# Fitting a minibinder to the hydrophobic sheet of a bacterial cupin

A phenylalanine near the end of the target chain presents its aromatic ring from a β-strand, amid a patch of other nonpolar side chains. The target is a bacterial cupin type-2 domain-containing protein, and the binder modelled against this patch is an 82-residue minibinder. All structures and binding outcomes described here come from computational prediction, not from measurement.

Target sequence: MKVITLKDHQQFSSDKMKKNNLFQTERFFCDVYCLEPGQEQKGHVHGHQDKVYIVLEGQGMFQVGAGRQVLEAGQGTLAPAGEEHGVKNHTSKRLSLLVFVSPNPS

Starting binder sequence: GDEDDEEVEYTPEEKEYYKQGGKTIPPFKFPAKKGGVQVLKDFINAFKKMKLFYKDDPEVVEALKQIIAMLKDQRAELRAAQ

In silico complex, binder last:
Amino acid sequence: MKVITLKDHQQFSSDKMKKNNLFQTERFFCDVYCLEPGQEQKGHVHGHQDKVYIVLEGQGMFQVGAGRQVLEAGQGTLAPAGEEHGVKNHTSKRLSLLVFVSPNPS
Amino acid sequence: GDEDDEEVEYTPEEKEYYKQGGKTIPPFKFPAKKGGVQVLKDFINAFKKMKLFYKDDPEVVEALKQIIAMLKDQRAELRAAQ
């Protein structure tokens, strides 16, 4: 049994946002994204993957398709396959997100 | 709340989809804007349905159980802070 302590996986980098893997299975993966102020995952599209974002700490500006919204801790959104999506830490405080992607990329 | 201990089950529509040979994760519907605690409940339920979908894969089930547990902990923290 693999047990994850979430606080041990929230590493930040000054160069760019950090993706910290929590779980990797044949079906999906689950990461924590850690963003210093101003860092972002630029808008992009996955044709066959759904992505779930859940804010653990802080706030971020999320984009899914034409929609843009600030989400805070405890909020989240679904980026369905084919929808452009991204996130920016537009604040002066750290942002951490739980991110789930299914199915795994090839 | 004991809602966290409830088993989830597929809706009649989802049951019919799988009876006819459907092979994808059940579609999740998230209502428009909700408060943080309610949004976490919706995600917890979505992962529980995914656990049903992958029920025969113990490694996937275990990972989903831990994701659900982390979200329950996050929700408890939000409730305590309100």

That ring is target Phe100, and in the starting model it meets binder Phe47, Met50 and Ile67. The binder's helix 2 also lies against target Val52, Ile54 and Gly74 to Gly76, while helix 3 covers target Phe23 and Phe28 and reaches the target's N-terminus. Each design below makes one or two replacements in the baseline, meaning the best binder so far, and is compared with it.

## 1. K33Q and F47Y

The design with K33Q and F47Y ranks worse than the starting binder, which remains the baseline. Binder Lys33 sits in a loop without a lasting target contact, whereas Phe47 in helix 2 rests against target Phe100. The variant cannot be placed on the target with confidence. Adding a hydroxyl to a nonpolar contact is a plausible cause, though the two replacements are not tested separately.

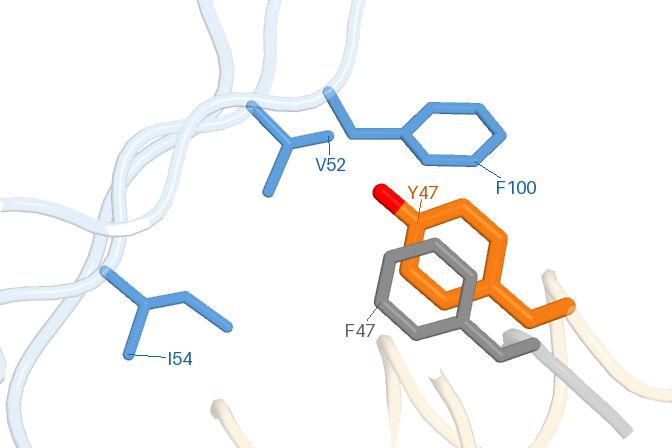
Binder F47Y is shown with the old side chain in gray, the new one in orange, and target Val52, Ile54 and Phe100 in blue. In every panel, a dashed line is a polar contact in that particular model; a bond that most other predictions lack is treated as absent in the text.

## 2. A63P

With A63P, the modelled interface improves, and this design becomes the baseline. Binder Ala63 in helix 3 touches target Phe23 and Phe28. Proline keeps both and adds target Thr25. Elsewhere, binder Thr24 gains target Ser102, while binder Val60 and Glu62 lose target Thr25 and Met1, respectively.

Proline lacks a backbone NH and often disrupts helices, but it can be tolerated near their beginnings. Here its compact ring probably covers the aromatic surface more fully than alanine's methyl group.

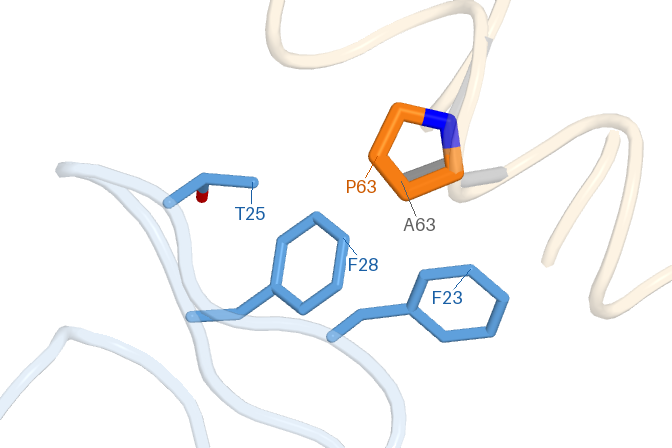
Binder A63P is shown beside target Phe23, Thr25 and Phe28.

## 3. F43L and Q74V

Combining F43L with Q74V is predicted to diminish binding greatly, so neither is kept. Binder Phe43 in helix 2 lies across target Val52, Ile54, Gly76 and Thr77. Binder Gln74 in helix 3 touches target Leu56 and hydrogen-bonds to its backbone. The variant has no reliable binding arrangement. Leucine lacks the broad, flat face of phenylalanine, and a valine side chain cannot hydrogen-bond, so either loss could matter.

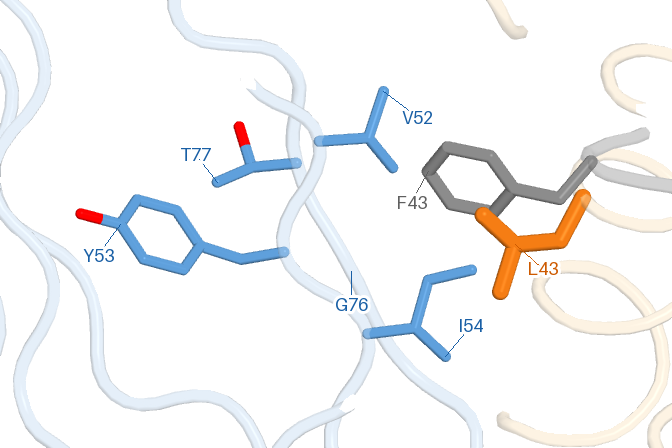
Binder F43L, laid onto the earlier design's pose, is shown with target Val52, Tyr53, Ile54, Gly76 and Thr77.

## 4. F43M and P63T

The F43M and P63T design comes out far behind in the prediction and is dropped. It alters both the binder ring lying on target Val52 and Ile54 and the proline lying on target Phe23, Thr25 and Phe28, and its placement becomes uncertain. Methionine is hydrophobic but flexible, so it may be a poor substitute for a rigid ring. Threonine may add a cost by bringing a hydroxyl to an aromatic patch.

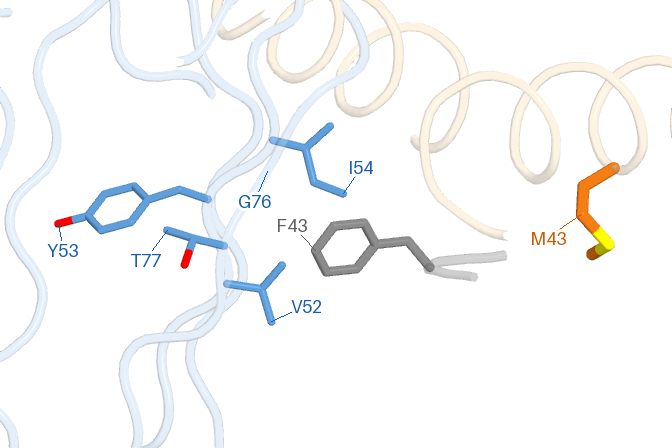
Binder F43M is overlaid on the earlier design's pose, near target Val52, Tyr53, Ile54, Gly76 and Thr77.

## 5. F43Y

On its own, F43Y ranks far worse, and the baseline keeps Phe43. The original binder ring contacts target Val52, Ile54, Gly76 and Thr77, but with tyrosine no dependable complex emerges. Because the only difference is a hydroxyl, the result isolates the sensitivity of this position. Glycine has no side chain, so target Gly76 lets a ring lie close to the strand, and that snug fit probably leaves the hydroxyl without room or a polar partner.

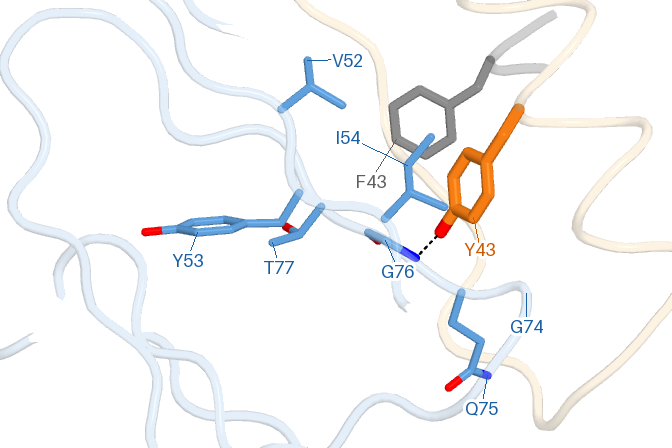
Binder F43Y is shown among target Val52 to Ile54 and Gly74 to Thr77.

## 6. V39L and F43Y

Pairing V39L with F43Y underperforms badly in silico, leaving the baseline unchanged. Binder Val39 sits one helical turn before Phe43 and leans on target Gln75. The variant's position is too uncertain to show what the longer leucine does there. Since F43Y alone produces a large decline, we learn only that V39L does not rescue it.

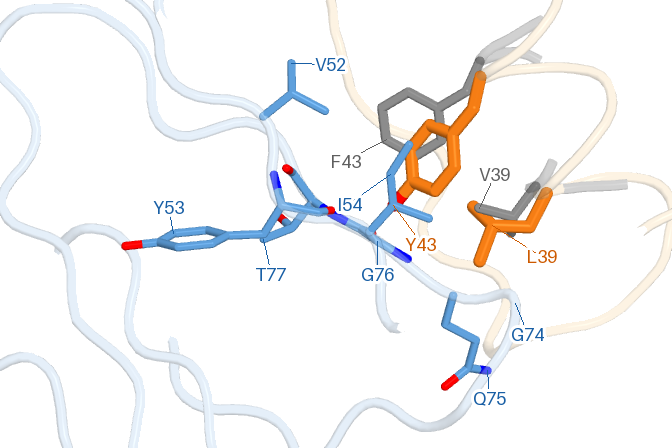
Binder V39L and F43Y, laid onto the earlier design's pose, appear with target Val52 to Ile54 and Gly74 to Thr77.

## 7. F43N and Q66W

With F43N and Q66W, the modelled interface deteriorates sharply, and both are discarded. Binder Gln66 in helix 3 touches target Phe23 and hydrogen-bonds to the backbone of target Lys2 and Ile4. Bulky tryptophan cannot reproduce an amide's paired donor and acceptor, while asparagine at binder position 43 offers a small polar group to target Val52 and Ile54. Either mismatch could explain why no convincing complex is found.

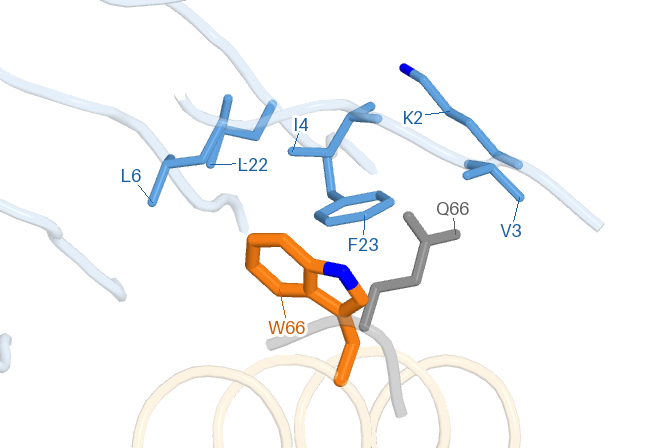
Binder Q66W is shown with target Lys2, Val3, Ile4, Leu6, Leu22 and Phe23.

## 8. I67L

The single replacement I67L is predicted to diminish binding and is not carried forward. Binder Ile67 in helix 3 nestles among target Phe23, Phe28, Cys30 and Phe100, whereas the leucine variant cannot be positioned reliably. The two side chains have the same atoms and similar hydrophobicity, but leucine branches one carbon farther from the backbone. This suggests that the pocket is selective for shape.

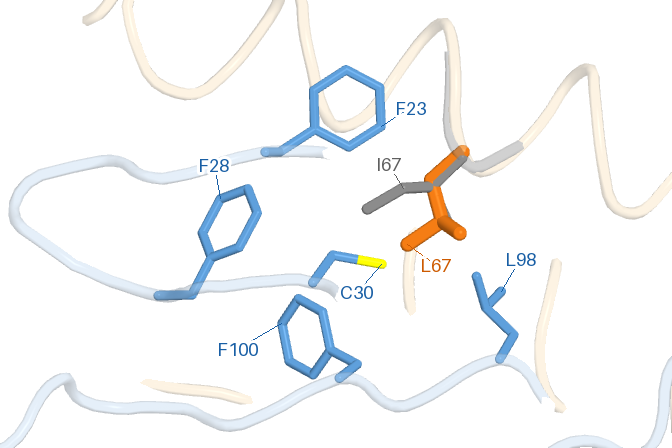
Binder I67L is shown among target Phe23, Phe28, Cys30, Leu98 and Phe100.

## 9. F43S and I67L

Together, F43S and I67L rank far worse, so the baseline stands. Serine removes the binder ring covering target Val52 and Ile54, and leucine again alters the side chain facing target Phe23 and Phe100. No trustworthy arrangement results. The decline is larger than with I67L alone, which points to an added cost from a small polar residue at position 43.

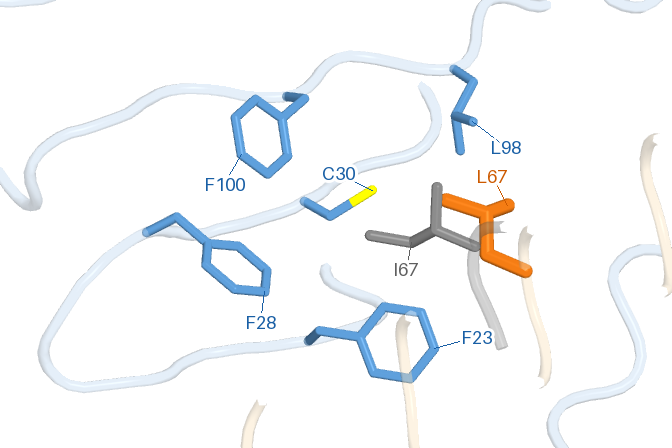
Binder I67L is overlaid on the earlier design's pose, with target Phe23, Phe28, Cys30, Leu98 and Phe100.

## 10. L40Y

The L40Y design comes out behind in the prediction and is set aside. Binder Leu40 in helix 2 rests on target Gly74, and with tyrosine the model no longer settles on a binding position. A contact with glycine is a close approach to the target's backbone, so the longer, rigid side chain may be hard to accommodate without shifting the helix.

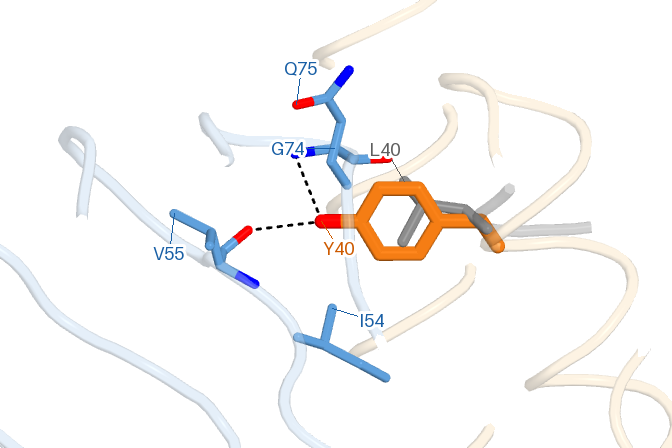
Binder L40Y is shown near target Ile54, Val55, Gly74 and Gln75.

## 11. Y54E and P63I

The design carrying Y54E and P63I underperforms by a wide margin in silico and is not kept. In the baseline, binder Tyr54 in helix 2 lies against target Arg27, and binder Pro63 meets target Phe23, Thr25 and Phe28. Glutamate could in principle pair with arginine, but there is no credible complex in which to see this. The lost aromatic surface or the extra bulk of isoleucine could be responsible.

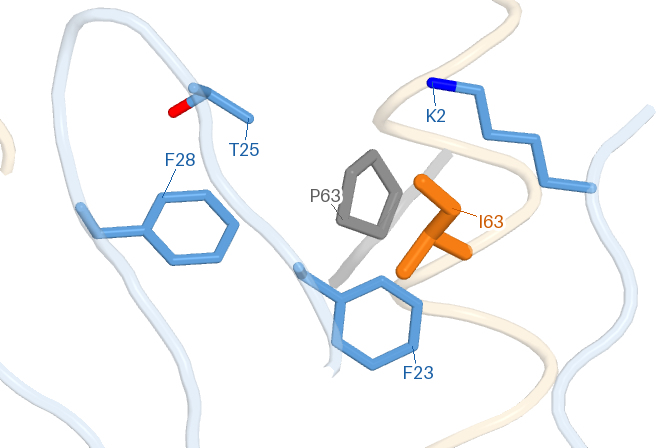
Binder P63I is shown beside target Lys2, Phe23, Thr25 and Phe28.

## 12. I25L and V39Q

Introducing I25L and V39Q is predicted to boost binding greatly, and both enter the baseline. Binder Gln39 keeps valine's contact with target Gln75 and adds a hydrogen bond to the backbone of target Gly76. Binder Lys34 also gains a backbone hydrogen bond with target Gln75. In the binder loop, Ile25 touches target Phe100, but Leu25 makes no persistent contact.

Hydrogen bonds are directional and may fix the binder's alignment along this strand. That makes V39Q the likelier contributor, although no design isolates it.

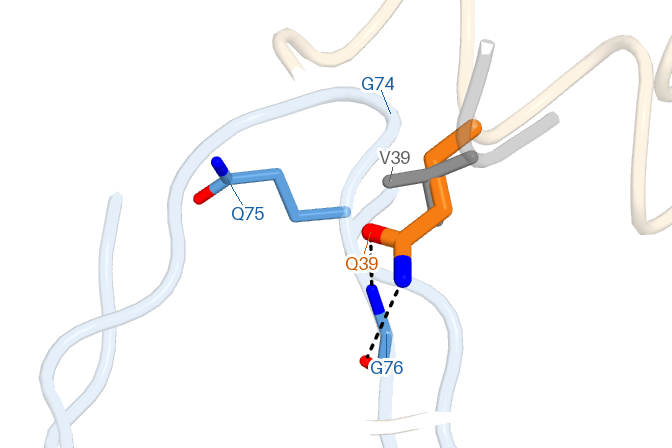
Binder V39Q is shown alongside target Gly74, Gln75 and Gly76.

## 13. I67V

With I67V, the modelled interface deteriorates severely, so Ile67 stays. Of isoleucine's contacts with target Phe23, Phe28, Cys30 and Phe100, valine retains only Phe23. Binder Pro63 also loses target Thr25, although binder Met70 gains target Leu6. Valine has the same branching as isoleucine but is one carbon shorter. Taken with I67L, this suggests that the pocket needs both isoleucine's reach and its shape.

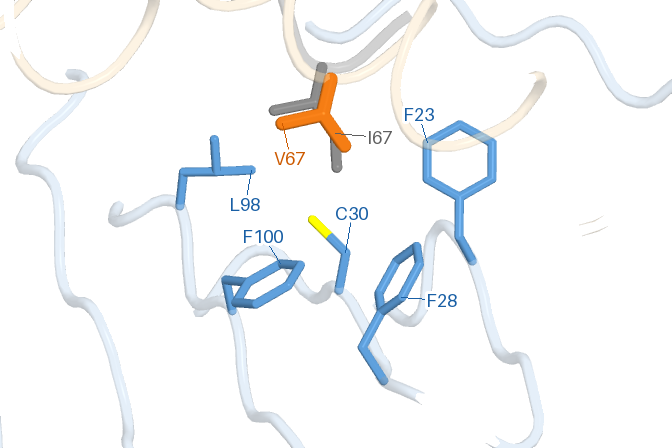
Binder I67V is shown with target Phe23, Phe28, Cys30, Leu98 and Phe100.

## 14. K34I and I67P

The K34I and I67P design ranks far worse and is dropped. It cannot be placed with any certainty, so the fate of the backbone hydrogen bond between binder loop residue 34 and target Gln75 is unknown. Proline at binder position 67 is the stronger suspect, since it offers less reach toward target Cys30 and Phe100. It also sits a turn deeper into helix 3 than Pro63, where it is more likely to distort the backbone.

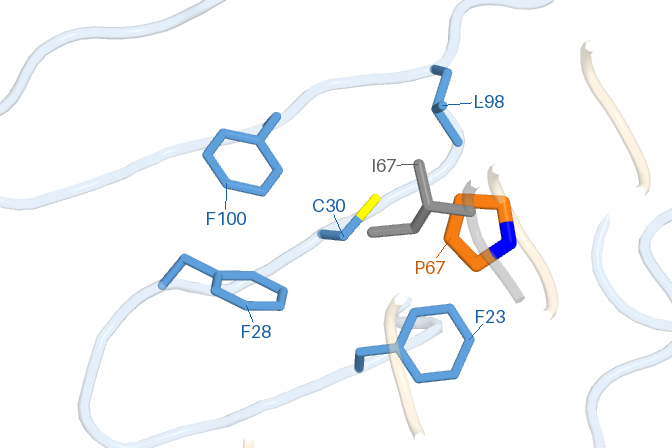
Binder I67P, laid onto the earlier design's pose, appears among target Phe23, Phe28, Cys30, Leu98 and Phe100.

## 15. K23L and F43Y

K23L combined with F43Y falls far behind in the prediction, and the baseline is retained. Binder Lys23 is a loop residue with no regular target partner, while binder Phe43 now contacts target Val52, Ile54 and Gly76. Again the tyrosine variant has no well-defined place on the target. The hydrogen bonds gained in design 12 apparently cannot offset the hydroxyl, though K23L may also contribute.

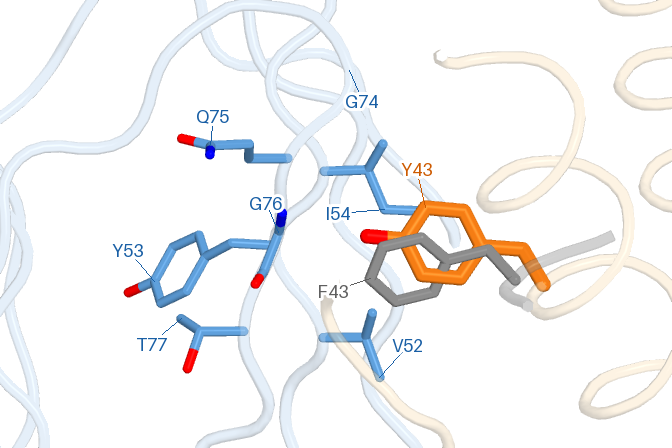
Binder F43Y is shown against target Val52 to Ile54 and Gly74 to Thr77.

## 16. F30Y and Q38E

The design with F30Y and Q38E outperforms the baseline in silico and takes its place. In the binder loop, Phe30 touches target Thr77 and Leu78, whereas Tyr30 touches target Leu78 and Pro80. Nearby, binder Phe28 gains target Val52 and Phe100, and binder Pro31 gains target Thr77.

The loop seems to settle more fully onto the sheet, plausibly because of the tyrosine. Binder position 38 in helix 2 has no sustained contact before or after, but an indirect effect of its new charge cannot be excluded.

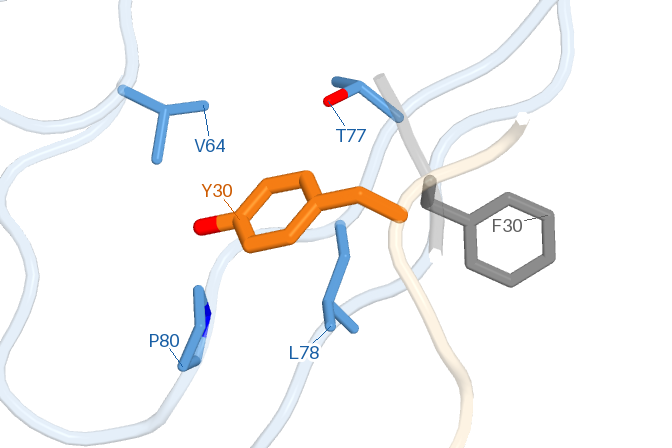
Binder F30Y is shown with target Val64, Thr77, Leu78 and Pro80.

## 17. V60M and E62Y

V60M and E62Y together are predicted to diminish binding, and neither is adopted. In binder helix 3, Met60 keeps valine's contacts with target Arg27 and Phe28 and adds target Thr25, while Tyr62 touches target Met1 just as glutamate does. However, binder Pro63 loses target Thr25, and binder Leu64 loses target Phe100. The larger side chains may nudge the helix, gaining a local contact at their neighbours' expense.

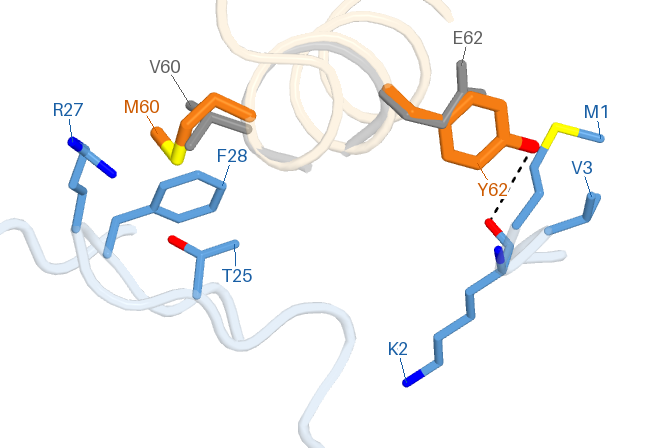
Binder V60M and E62Y are shown with target Met1, Lys2, Val3, Thr25, Arg27 and Phe28.

## 18. F47W and M50E

With F47W and M50E, the design ranks far worse and is discarded. Binder Phe47 and Met50 both reach from helix 2 to target Phe100, and replacing them leaves the complex unresolved. Tryptophan may crowd this spot, and glutamate would pay a penalty for shedding water beside a nonpolar ring. The two effects cannot be separated here.

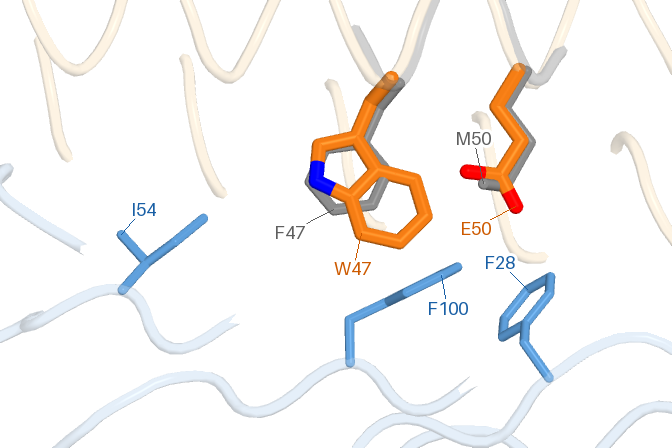
Binder F47W and M50E are overlaid on the earlier design's pose, near target Phe28, Ile54 and Phe100.

## 19. V60T

V60T comes out about level in the prediction, so the baseline keeps Val60. Binder Thr60 preserves the contacts with target Arg27 and Phe28. Binder Asp57 gains a salt bridge with target Arg27, and binder Met70 gains target Leu6, without a clear net benefit. Threonine closely matches valine in shape, and its hydroxyl is probably tolerated because this edge of the site is partly polar.

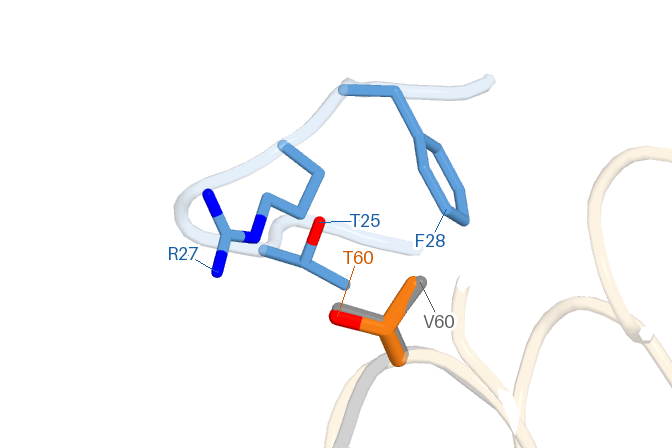
Binder V60T is shown beside target Thr25, Arg27 and Phe28.

## The resulting binder

The best design overall is design 16, which carries I25L, F30Y, Q38E, V39Q and A63P. It ranks far better than the starting binder, and its interface is predicted with confidence.

Final binder sequence: GDEDDEEVEYTPEEKEYYKQGGKTLPPFKYPAKKGGVEQLKDFINAFKKMKLFYKDDPEVVEPLKQIIAMLKDQRAELRAAQ

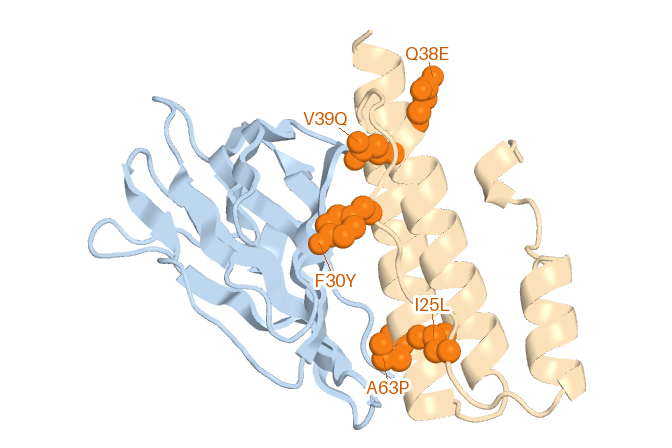
The whole final complex is shown with the target in pale blue, the binder in pale orange, and the side chains that differ from the start as orange spheres.

## What this target wants from a binder

The predictions favor a closely fitted hydrophobic core. The clearest preferences are phenylalanine at binder position 43, over target Val52, Ile54 and Gly76, and isoleucine at binder position 67, among target Phe23, Phe28, Cys30 and Phe100. Compact proline is favored over alanine at binder position 63, and leucine over tyrosine at 40. Binder Phe47 and Met50 appear worth keeping against target Phe100, though that evidence comes from paired replacements.

Around the core, the favored design uses binder Gln39 and Gln66 to hydrogen-bond to the target's backbone, and lays a loop bearing Phe28, Tyr30 and Pro31 across the sheet. The individual contributions of these residues remain inferred. Binder position 60 accepts a small branched side chain, either valine or threonine.

The predictions argue against adding a hydroxyl to binder Phe43 and against shortening or reshaping Ile67. More tentatively, they disfavor removing the ring at position 43, bringing polar groups or extra bulk toward target Phe100, and enlarging binder positions 60 and 62 together. In this core, even a chemically conservative replacement can carry a large predicted cost.